How does an antibody hold a surface where lysines, acidic groups and a few hydrophobic side chains lie side by side? That is the problem posed by this site on a YqeG family HAD IIIA-type phosphatase, spread over helices, strands and loops. Every structure and outcome here is computed by a prediction model, and real binding may differ.

The target sequence is: MKKNKRGLVANYFKPSMYVRSFKDVNINSLKEQGIKLFLCDLDNTLVPHYTRLPNKEVLRFIKTVESYGMEFVVVSNNTKKRVDMFCKRANIKQWKGNAKKPLKSSISDIMKNSSVKPRETIFMGDMIITDILIANRMKMESILVQPLVSTDYKMSALHTFLENVIYKRLEKKNILKRGKYSLGHLKTSFELL

The starting antibody Fv is: VH: QVQLQQSGTELMRPGASVKISCKAFGYSSDFLTMNWMKQRPGQGLDWIGYINPGSGSTTNNRKFKGKATLTVDRSSSTAYMELSSLTSEDSAVYYCARSGLIGGSLDYWGQGTLVTVSA VL: DIVLTQSPTYLAVSLGQRATISCRASESVDNGVFSYMHWYQQKPGQPPKLLIYRASNLESGIPARFSGSGSRTDFTLTINPVETDDVATYYCQQGKSDPATFGSGTKLEIK

Backbone model:
């Protein structure tokens, strides 16, 4: 395939899929593309940050991902206590709290303890500068979702500024427009031609 | 390389308590659960429970309710199991083992700790 | 609790031949896609060693003469060809439901 002329911005910040919510992800397309490991942010991705436990829709989503043969692992910058409480209710035994995204350490640890390759792994999250950046740095597929509620609670003014700058750069280069979602399919090799 | 190192043999009297350690090396011990198993001489394996080393939360087999208490010291990457009110039925080899990422497999085991309880 | 029944309890196999060990679960250990049945080898004085995870996946560092198959309630560990190093007791273990449970074991010997 031709090199992407958009350069470093696309290489680090372009998601594989951009959807409004987890409900819009075509899970079968992930299986068809060979995804075996589904890494998922918690706050503003599955539930609002102020919601402690999964609701019925979230539980159904997790079970559906698992029914297609993928392991579901939560990876969150939130406290281990917060993540543990959520994951116990969702019957998720393997998770990372205090993950310090976009640093590689937590994801590298998960990959060392699995037989799964980065190209067989997808990372879903609501933040470009943490979730999408780490996925791209680890050469994984990624899903960007719209934050369920305002992100002011977890970002400094600097981080909010950087996130907005990156969205503007992606828009200027016609890579992604904030609020204009894809169809929720991970493309086949044929579709990429 | 992943390694689990357990504390040494314990010779105990009935009614006492014993605390067994399991120190983890070669991986981040903050998310993979640490399991404990009992094996009496010539017998199979009984699962006692597991502890999440990141949060300290536990899930115990009701068969060992009131017998085994699982704890962790995160600063030393060491899990502990305390057996209380020891009887001769508690004489066994005890193993720690970590869960693999998928499906509750036990991919690395400690060398075992023999506990002998004699009058 | 899910009860795991292994057969046979004792198995004697000629060197170079195939050994087949069965494990039957009292209820399905599948979650719809994966079978959470695992196999371990234990030699005297040693801890168990993981051989096969999720019914059929060979653990890293385990020789290819070990294989696993099965789904739902019926699982098989196969050793082919059997070598002297394989003299041990073999356990199945389910990880589907708490409490985790083990089979009673199969002791493999060379004829």
């Amino acid at each position: 395939m031709k090199k992407n002329k958009r350069g470093l911005v696309a290489n680090y910040f372009k998601p594989s899929m951009y959807v409004r919510s987890f409900k819009d992800v075509n899970i079968n397309s992930l299986k068809e593309q060979g995804i075996k490991l589904f890494l998922c942010d918690l706050d503003n991705t599955l539930v609002p940050h102020y919601t402690r436990l999964p609701n019925k829709e979230v539980l159904r989503f997790i079970k559906t991902v698992e029914s297609y043969g993928m392991e579901f692992v939560v990876v969150s910058n939130n406290t281990k206590k917060r993540v543990d409480m959520f994951c116990k209710r969702a019957n998720i035994k393997q998770w990372k709290g205090n993950a310090k995204k976009p640093l590689k350490s937590s994801i590298s640890d998960i990959m060392k303890n699995s037989s799964v390759k980065p190209r067989e792994t997808i990372f879903m999250g609501d933040m470009i500068i943490t979730d999408i950046l780490i996925a791209n740095r680890m050469k994984m597929e990624s899903i960007l979702v719209q934050p369920l509620v305002s992100t002011d609670y977890k970002m400094s003014a600097l981080h909010t500024f950087l996130e907005n700058v990156i969205y503007k750069r992606l828009e200027k280069k016609n890579i992604l427009k904030r609020g204009k979602y894809s169809l929720g399919h991970l493309k086949t090799s044929f579709e990429l031609l | 390389q992943v390694q689990l190192q357990q504390s040494g043999t314990e010779l105990m009297r009935p009614g006492a308590s014993v605390k067994i350690s399991c120190k983890a090396f070669g991986y981040s011990s903050d998310f993979l659960t640490m399991n404990w198993m009992k094996q009496r001489p010539g017998q199979g394996l009984d699962w006692i429970g597991y502890i999440n080393p990141g949060s300290g939360s536990t899930t115990n087999n009701r068969k060992f309710k009131g017998k085994a208490t699982l704890t962790v010291d995160r600063s030393s990457s060491t899990a502990y199991m305390e057996l209380s009110s020891l009887t001769s039925e508690d004489s066994a080899v005890y193993y720690c083992a970590r869960s693999g990422l998928i499906g509750g497999s036990l991919d690395y085991w400690g060398q075992g700790t023999l506990v002998t309880v004699s009058a | 609790d899910i009860v795991l029944t292994q057969s046979p309890t004792y198995l004697a196999v000629s060197l170079g031949q195939r050994a087949t060990i069965s494990c039957r679960a009292s209820e399905s250990v599948d979650n719809g896609v994966f079978s959470y049945m695992h196999w371990y080898q234990q030699k005297p004085g040693q801890p168990p060693k993981l051989l096969i995870y999720r019914a059929s996946n060979l653990e890293s560092g385990i020789p290819a003469r070990f294989s696993g198959s099965g789904s739902r309630t019926d699982f098989t560990l196969t050793i082919n060809p059997v070598e002297t190093d394989d003299v041990a007791t073999y356990y199945c273990q389910q990880g589907k439901s708490d409490p985790a449970t083990f089979g009673s074991g199969t002791k493999l010997e060379i004829k």

HC and LC mark the binder's heavy and light chains, each numbered sequentially rather than by an antibody scheme. Each trial is made on the running best and compared with it.

Does HC S99→N, in CDR-H3, undermine what the starting design already does well? No, it is predicted to build on it. Serine only grazes target Q94, and the larger asparagine does the same, so the contacts do not explain the gain. The swap is carried forward.

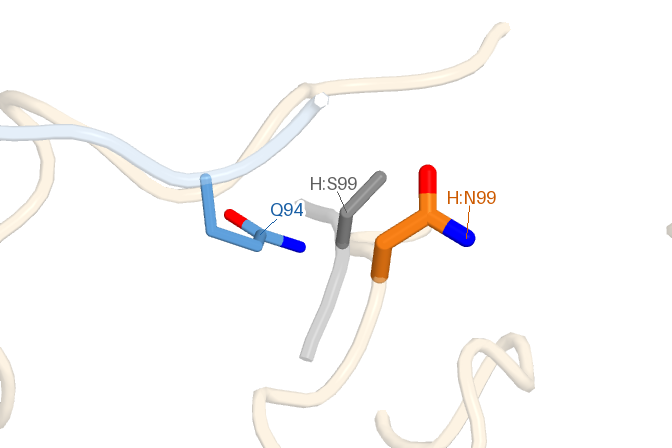
HC S99→N beside target Q94, with the old side chain in gray, the new one in orange and the target in blue. Each close-up shows one of several predicted models, with close polar atoms joined by dashes; the text follows the consensus of the predictions, so the two can differ.

If you tried LC N31→D, in CDR-L1, what would you anticipate for binding? The prediction is a steep decline. Asparagine sits just within reach of target E66, whereas with aspartate the model finds no reliable placement for the binder. The two side chains are almost the same shape, so repulsion between the new negative charge and E66 is a likely cause. The swap is dropped.

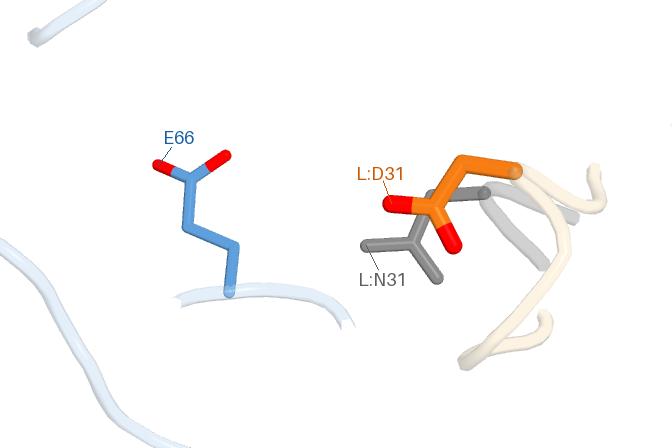
LC N31→D near target E66, overlaid on the earlier design's pose.

In the model, does HC S55→N, in CDR-H2, tighten or loosen the complex? It loosens the modelled complex severely. Serine hydrogen-bonds to target D84 and rests against both D84 and W95. With asparagine, no convincing arrangement of the complex emerges. Asparagine can also donate a hydrogen bond, so the trouble may be its extra bulk in a tight space. Serine stays.

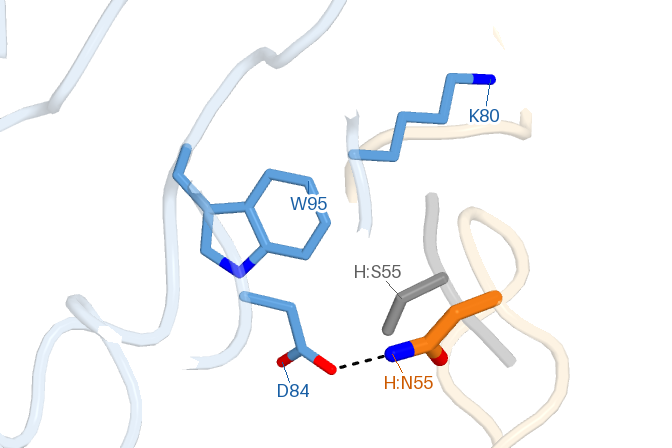
HC S55→N with target K80, D84 and W95.

How would you rate HC S55→G in CDR-H2 together with LC N31→K in CDR-L1? Beneficial to predicted binding, most likely. Glycine gives up serine's hydrogen bond and only brushes target K80, D84 and W95, while the backbone of nearby HC S57 gains a hydrogen bond to D84. Lysine turns a faint contact with target E66 into packing and a salt bridge. LC V33 trades packing on target S67 for a hydrogen bond between their backbones, and LC R54 loses its salt bridge to target E71.

A small residue at HC 55 and a positive one at LC 31 would both fit the earlier trials, but the swaps arrive together, so neither can take the credit. Both are kept.

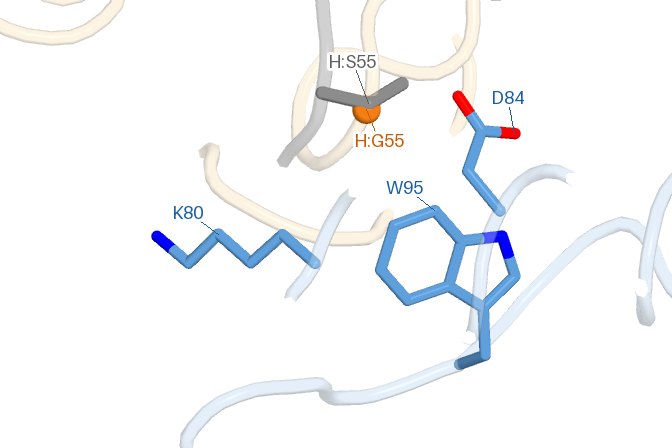
HC S55→G with target K80, D84 and W95.

Is HC L101→I, in CDR-H3, positive, negative or null for affinity? Null, most likely, by the prediction. Leucine lies against target L37, Q94 and S114, while isoleucine meets I110, N113 and S114. Branching the side chain closer to the backbone seems to exchange one set of neighbours for an equally useful one. Leucine remains.

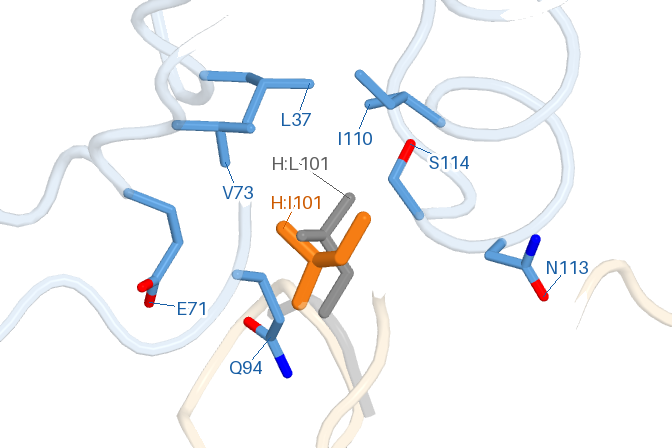
HC L101→I among target L37, Q94, I110, N113 and S114.

Does HC F31→D, in CDR-H1, undermine what the running best does well? Yes, it is predicted to undermine it. The phenylalanine ring contacts target Q94, K96, D109, I110 and N113. Aspartate instead forms salt bridges with target K80 and K96, but sits near the like charge of D109, and the binder shifts. HC D30 loses its own bridge to K96, and HC S28 its hydrogen bond to D109. The new ion pairs, and some fresh packing elsewhere, apparently cannot replace the broad contact of the ring. The swap is discarded.

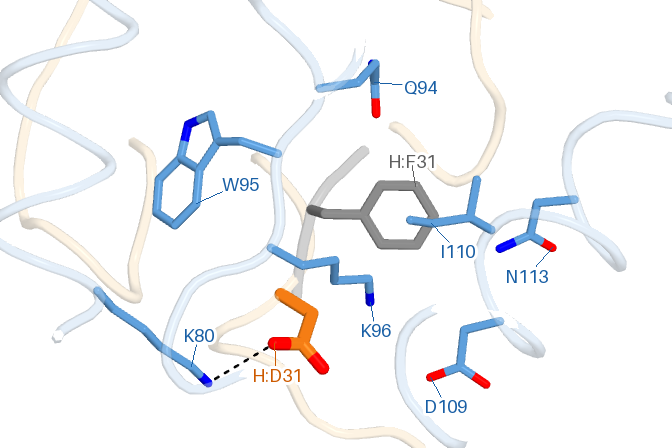
HC F31→D with target K80, K96, D109, I110 and N113.

What would you anticipate from HC L32→P, also in CDR-H1? A sharp decline in predicted binding. Leucine rests on target N113, and the proline variant yields no dependable pose. Proline restricts the backbone and lacks an amide hydrogen, so it may distort the loop that also presents HC D30 and F31. Leucine is retained.

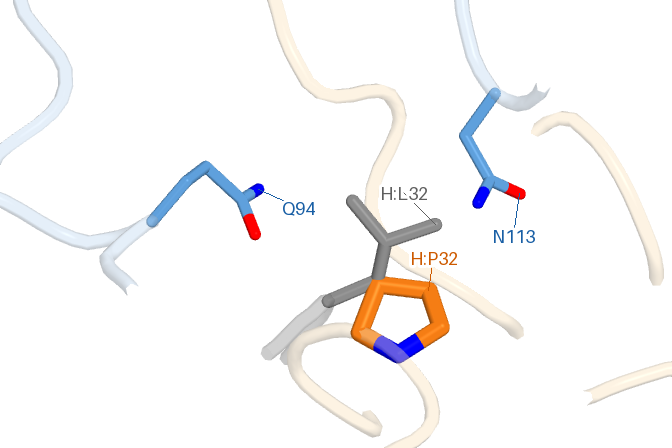
HC L32→P near target Q94 and N113, overlaid on the earlier design's pose.

Does HC S105→K, in CDR-H3, tighten or loosen the complex? It tightens the modelled complex. Neither serine nor lysine keeps a lasting contact with the target. Elsewhere, HC F31 gains packing on target W95, and LC R54 recovers its salt bridge to target E71. The effect may be indirect, through loop shape or overall charge, though the contacts cannot say which. Lysine joins the running best.

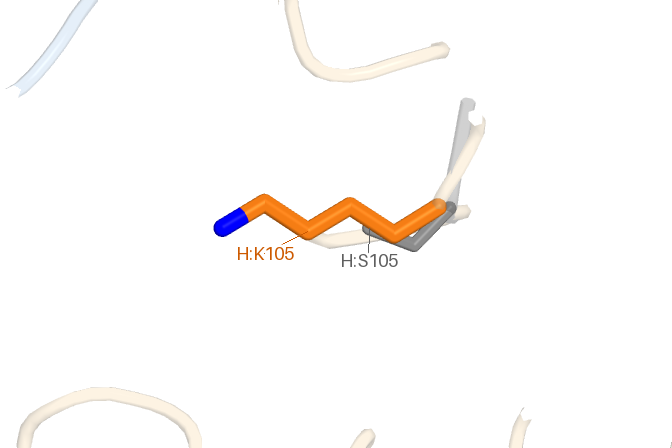
HC S105→K, with no target residue close enough to draw.

With that lysine in place, how would you rate HC L101→I? Neutral for predicted binding, most likely. Here leucine contacts target L37, while isoleucine reaches E71, I110, N113 and S114. HC F31 meanwhile gains target D109 and loses W95. Touching more residues does not by itself make a better design, and the running best is unchanged.

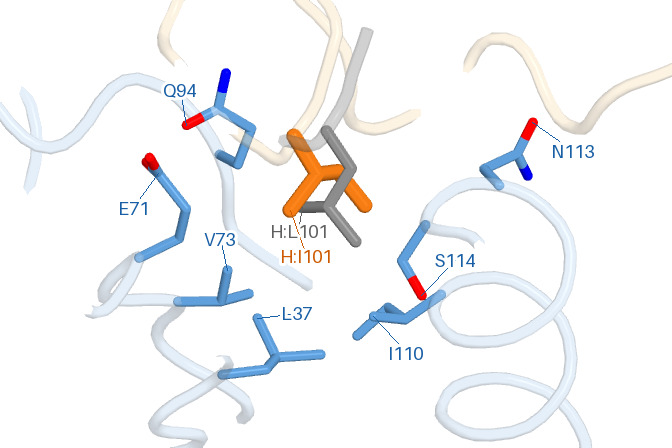
HC L101→I among target L37, E71, I110, N113 and S114.

Is HC G54→S, in CDR-H2, positive, negative or null for affinity? Negative, most likely, according to the model. Glycine skims target K80 and W95, and serine presses against W95. HC Y27 and LC F34 pick up packing on target N113 and Y68 respectively, but the bridge from LC R54 to target E71 disappears. The loop may need glycine's flexibility or small size here, and glycine stays.

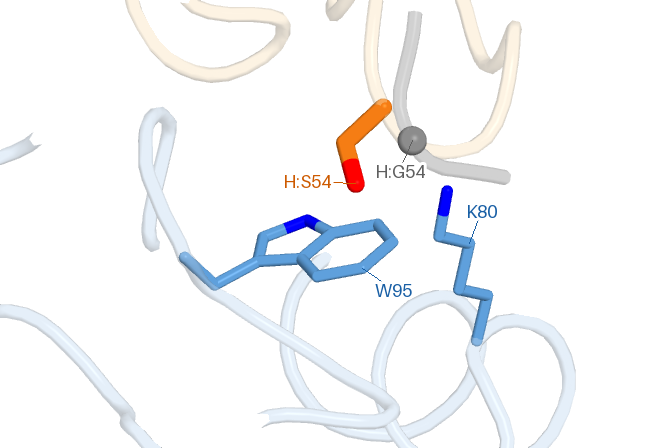
HC G54→S beside target K80 and W95.

Does LC F34→T, in CDR-L1, undermine the running best? No, it is expected to build on it. Phenylalanine lies against target G69, whereas threonine makes only glancing contact with E66 and G69. LC V33 now packs on target Y68, and LC R54 hydrogen-bonds to the backbone of G69, although HC S28 loses its bond to target D109. Removing the ring plausibly lets these neighbours settle against the target. The swap is carried forward.

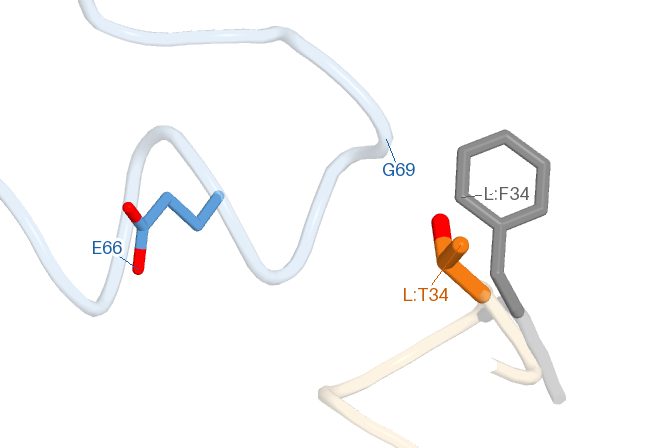
LC F34→T near target E66 and G69.

If you tried HC Y50→T, in CDR-H2, what would you anticipate? A decline in predicted binding. Tyrosine packs on target K93, while threonine holds no steady contact. HC I102 also loses target S114, though HC Y27 gains N113. An aromatic ring makes a good surface for a lysine's long side chain, and threonine is probably too short to supply one. Tyrosine is kept.

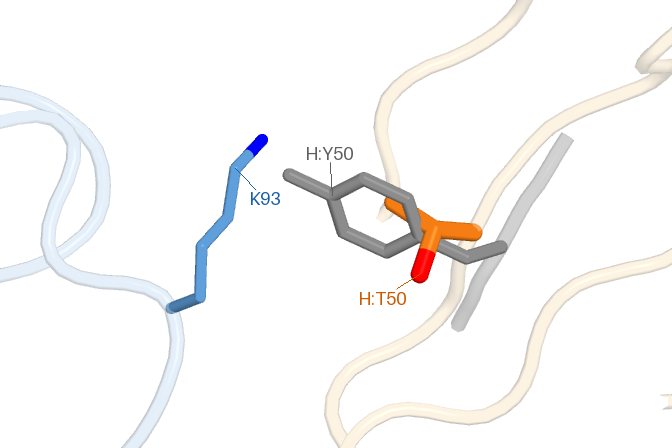
HC Y50→T beside target K93.

With LC T34 now present, does HC L101→I tighten or loosen the complex? Neither, as the modelled complex holds about as well as before. Leucine contacts target L37, Q94 and I110, and isoleucine contacts N113 and S114. This patch seems to accept either hydrophobic shape, and leucine stays.

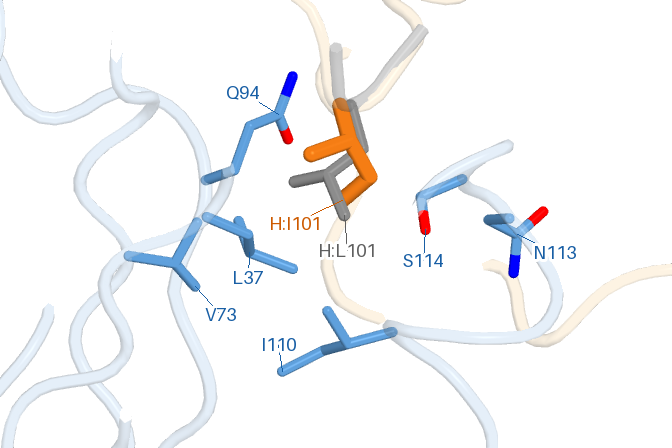
HC L101→I among target L37, Q94, I110, N113 and S114.

How would you rate HC N99→S, which restores the starting residue in CDR-H3? Neutral for predicted binding, most likely. Both side chains just graze target Q94. HC S28 regains its hydrogen bond to target D109, and packing on target S114 passes from HC I102 to L101. Asparagine's earlier advantage may therefore depend on the surrounding design. It remains in the running best.

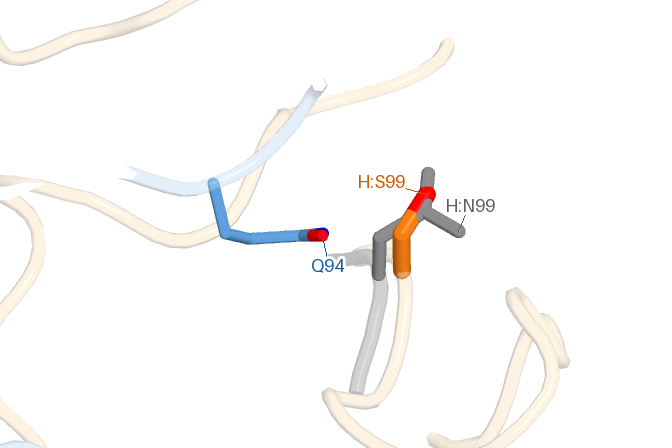
HC N99→S beside target Q94.

Is LC G95→A, in CDR-L3, positive, negative or null for affinity? The predicted effect is null, most likely. Neither residue stays in contact with the target. HC L101 exchanges target Q94 for S114, which HC I102 releases. The added methyl group appears to be tolerated without helping, and it is not adopted.

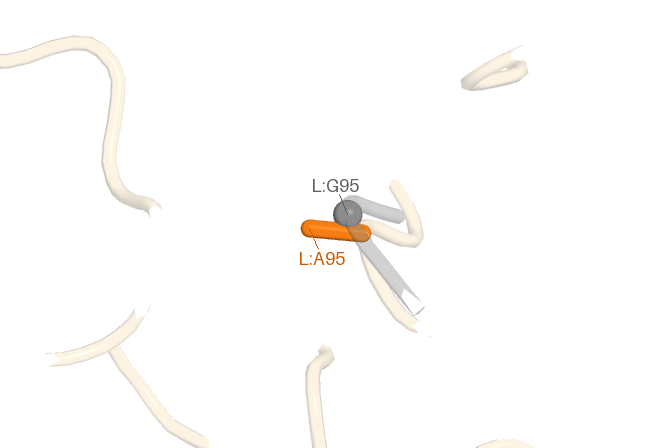
LC G95→A, with no target residue close enough to draw.

The best design overall carries HC S55→G, S99→N and S105→K, with LC N31→K and F34→T. It is predicted to bind far better than the start, and its interface is modelled with confidence.

Its sequence is: VH: QVQLQQSGTELMRPGASVKISCKAFGYSSDFLTMNWMKQRPGQGLDWIGYINPGGGSTTNNRKFKGKATLTVDRSSSTAYMELSSLTSEDSAVYYCARNGLIGGKLDYWGQGTLVTVSA VL: DIVLTQSPTYLAVSLGQRATISCRASESVDKGVTSYMHWYQQKPGQPPKLLIYRASNLESGIPARFSGSGSRTDFTLTINPVETDDVATYYCQQGKSDPATFGSGTKLEIK

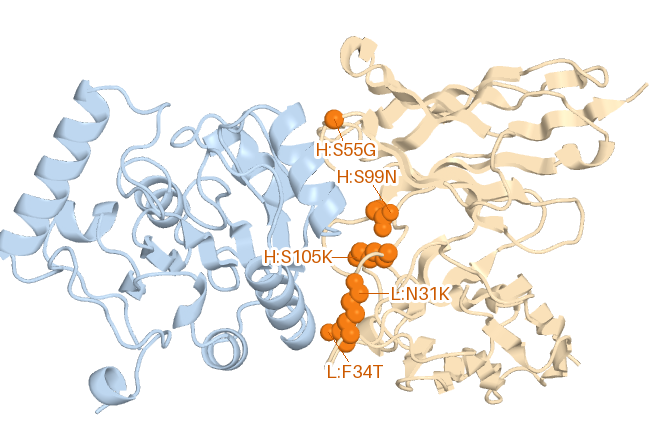
The whole final complex, with the target in pale blue, the binder in pale orange and the side chains that differ from the start as orange spheres.

So what does this target want from a binder? The predictions favor an aromatic ring at HC 31 against target K96, D109, I110 and N113, another at HC 50 against K93, and leucine at HC 32. Hydrophobic side chains at HC 101 and 102 cover target L37, I110, S114 and V116, with leucine or isoleucine serving at 101. Opposite charges surround this packing: HC D30 with target K80 and K96, LC D98 with K93, and LC R54 with E71. Hydrogen bonds from HC S57 to target D84 and from HC R98 to N113 add to it.

The predictions also favor glycine at HC 54, threonine over phenylalanine at LC 34, and lysine at HC 105, which seems to act indirectly. Glycine at HC 55 and lysine at LC 31 are supported only as a pair, and that lysine's bridge to target E66 is not among the final model's contacts. They disfavor aspartate at HC 31 or LC 31, proline at HC 32, serine at HC 54, asparagine at HC 55, and shortening HC Y50 to threonine.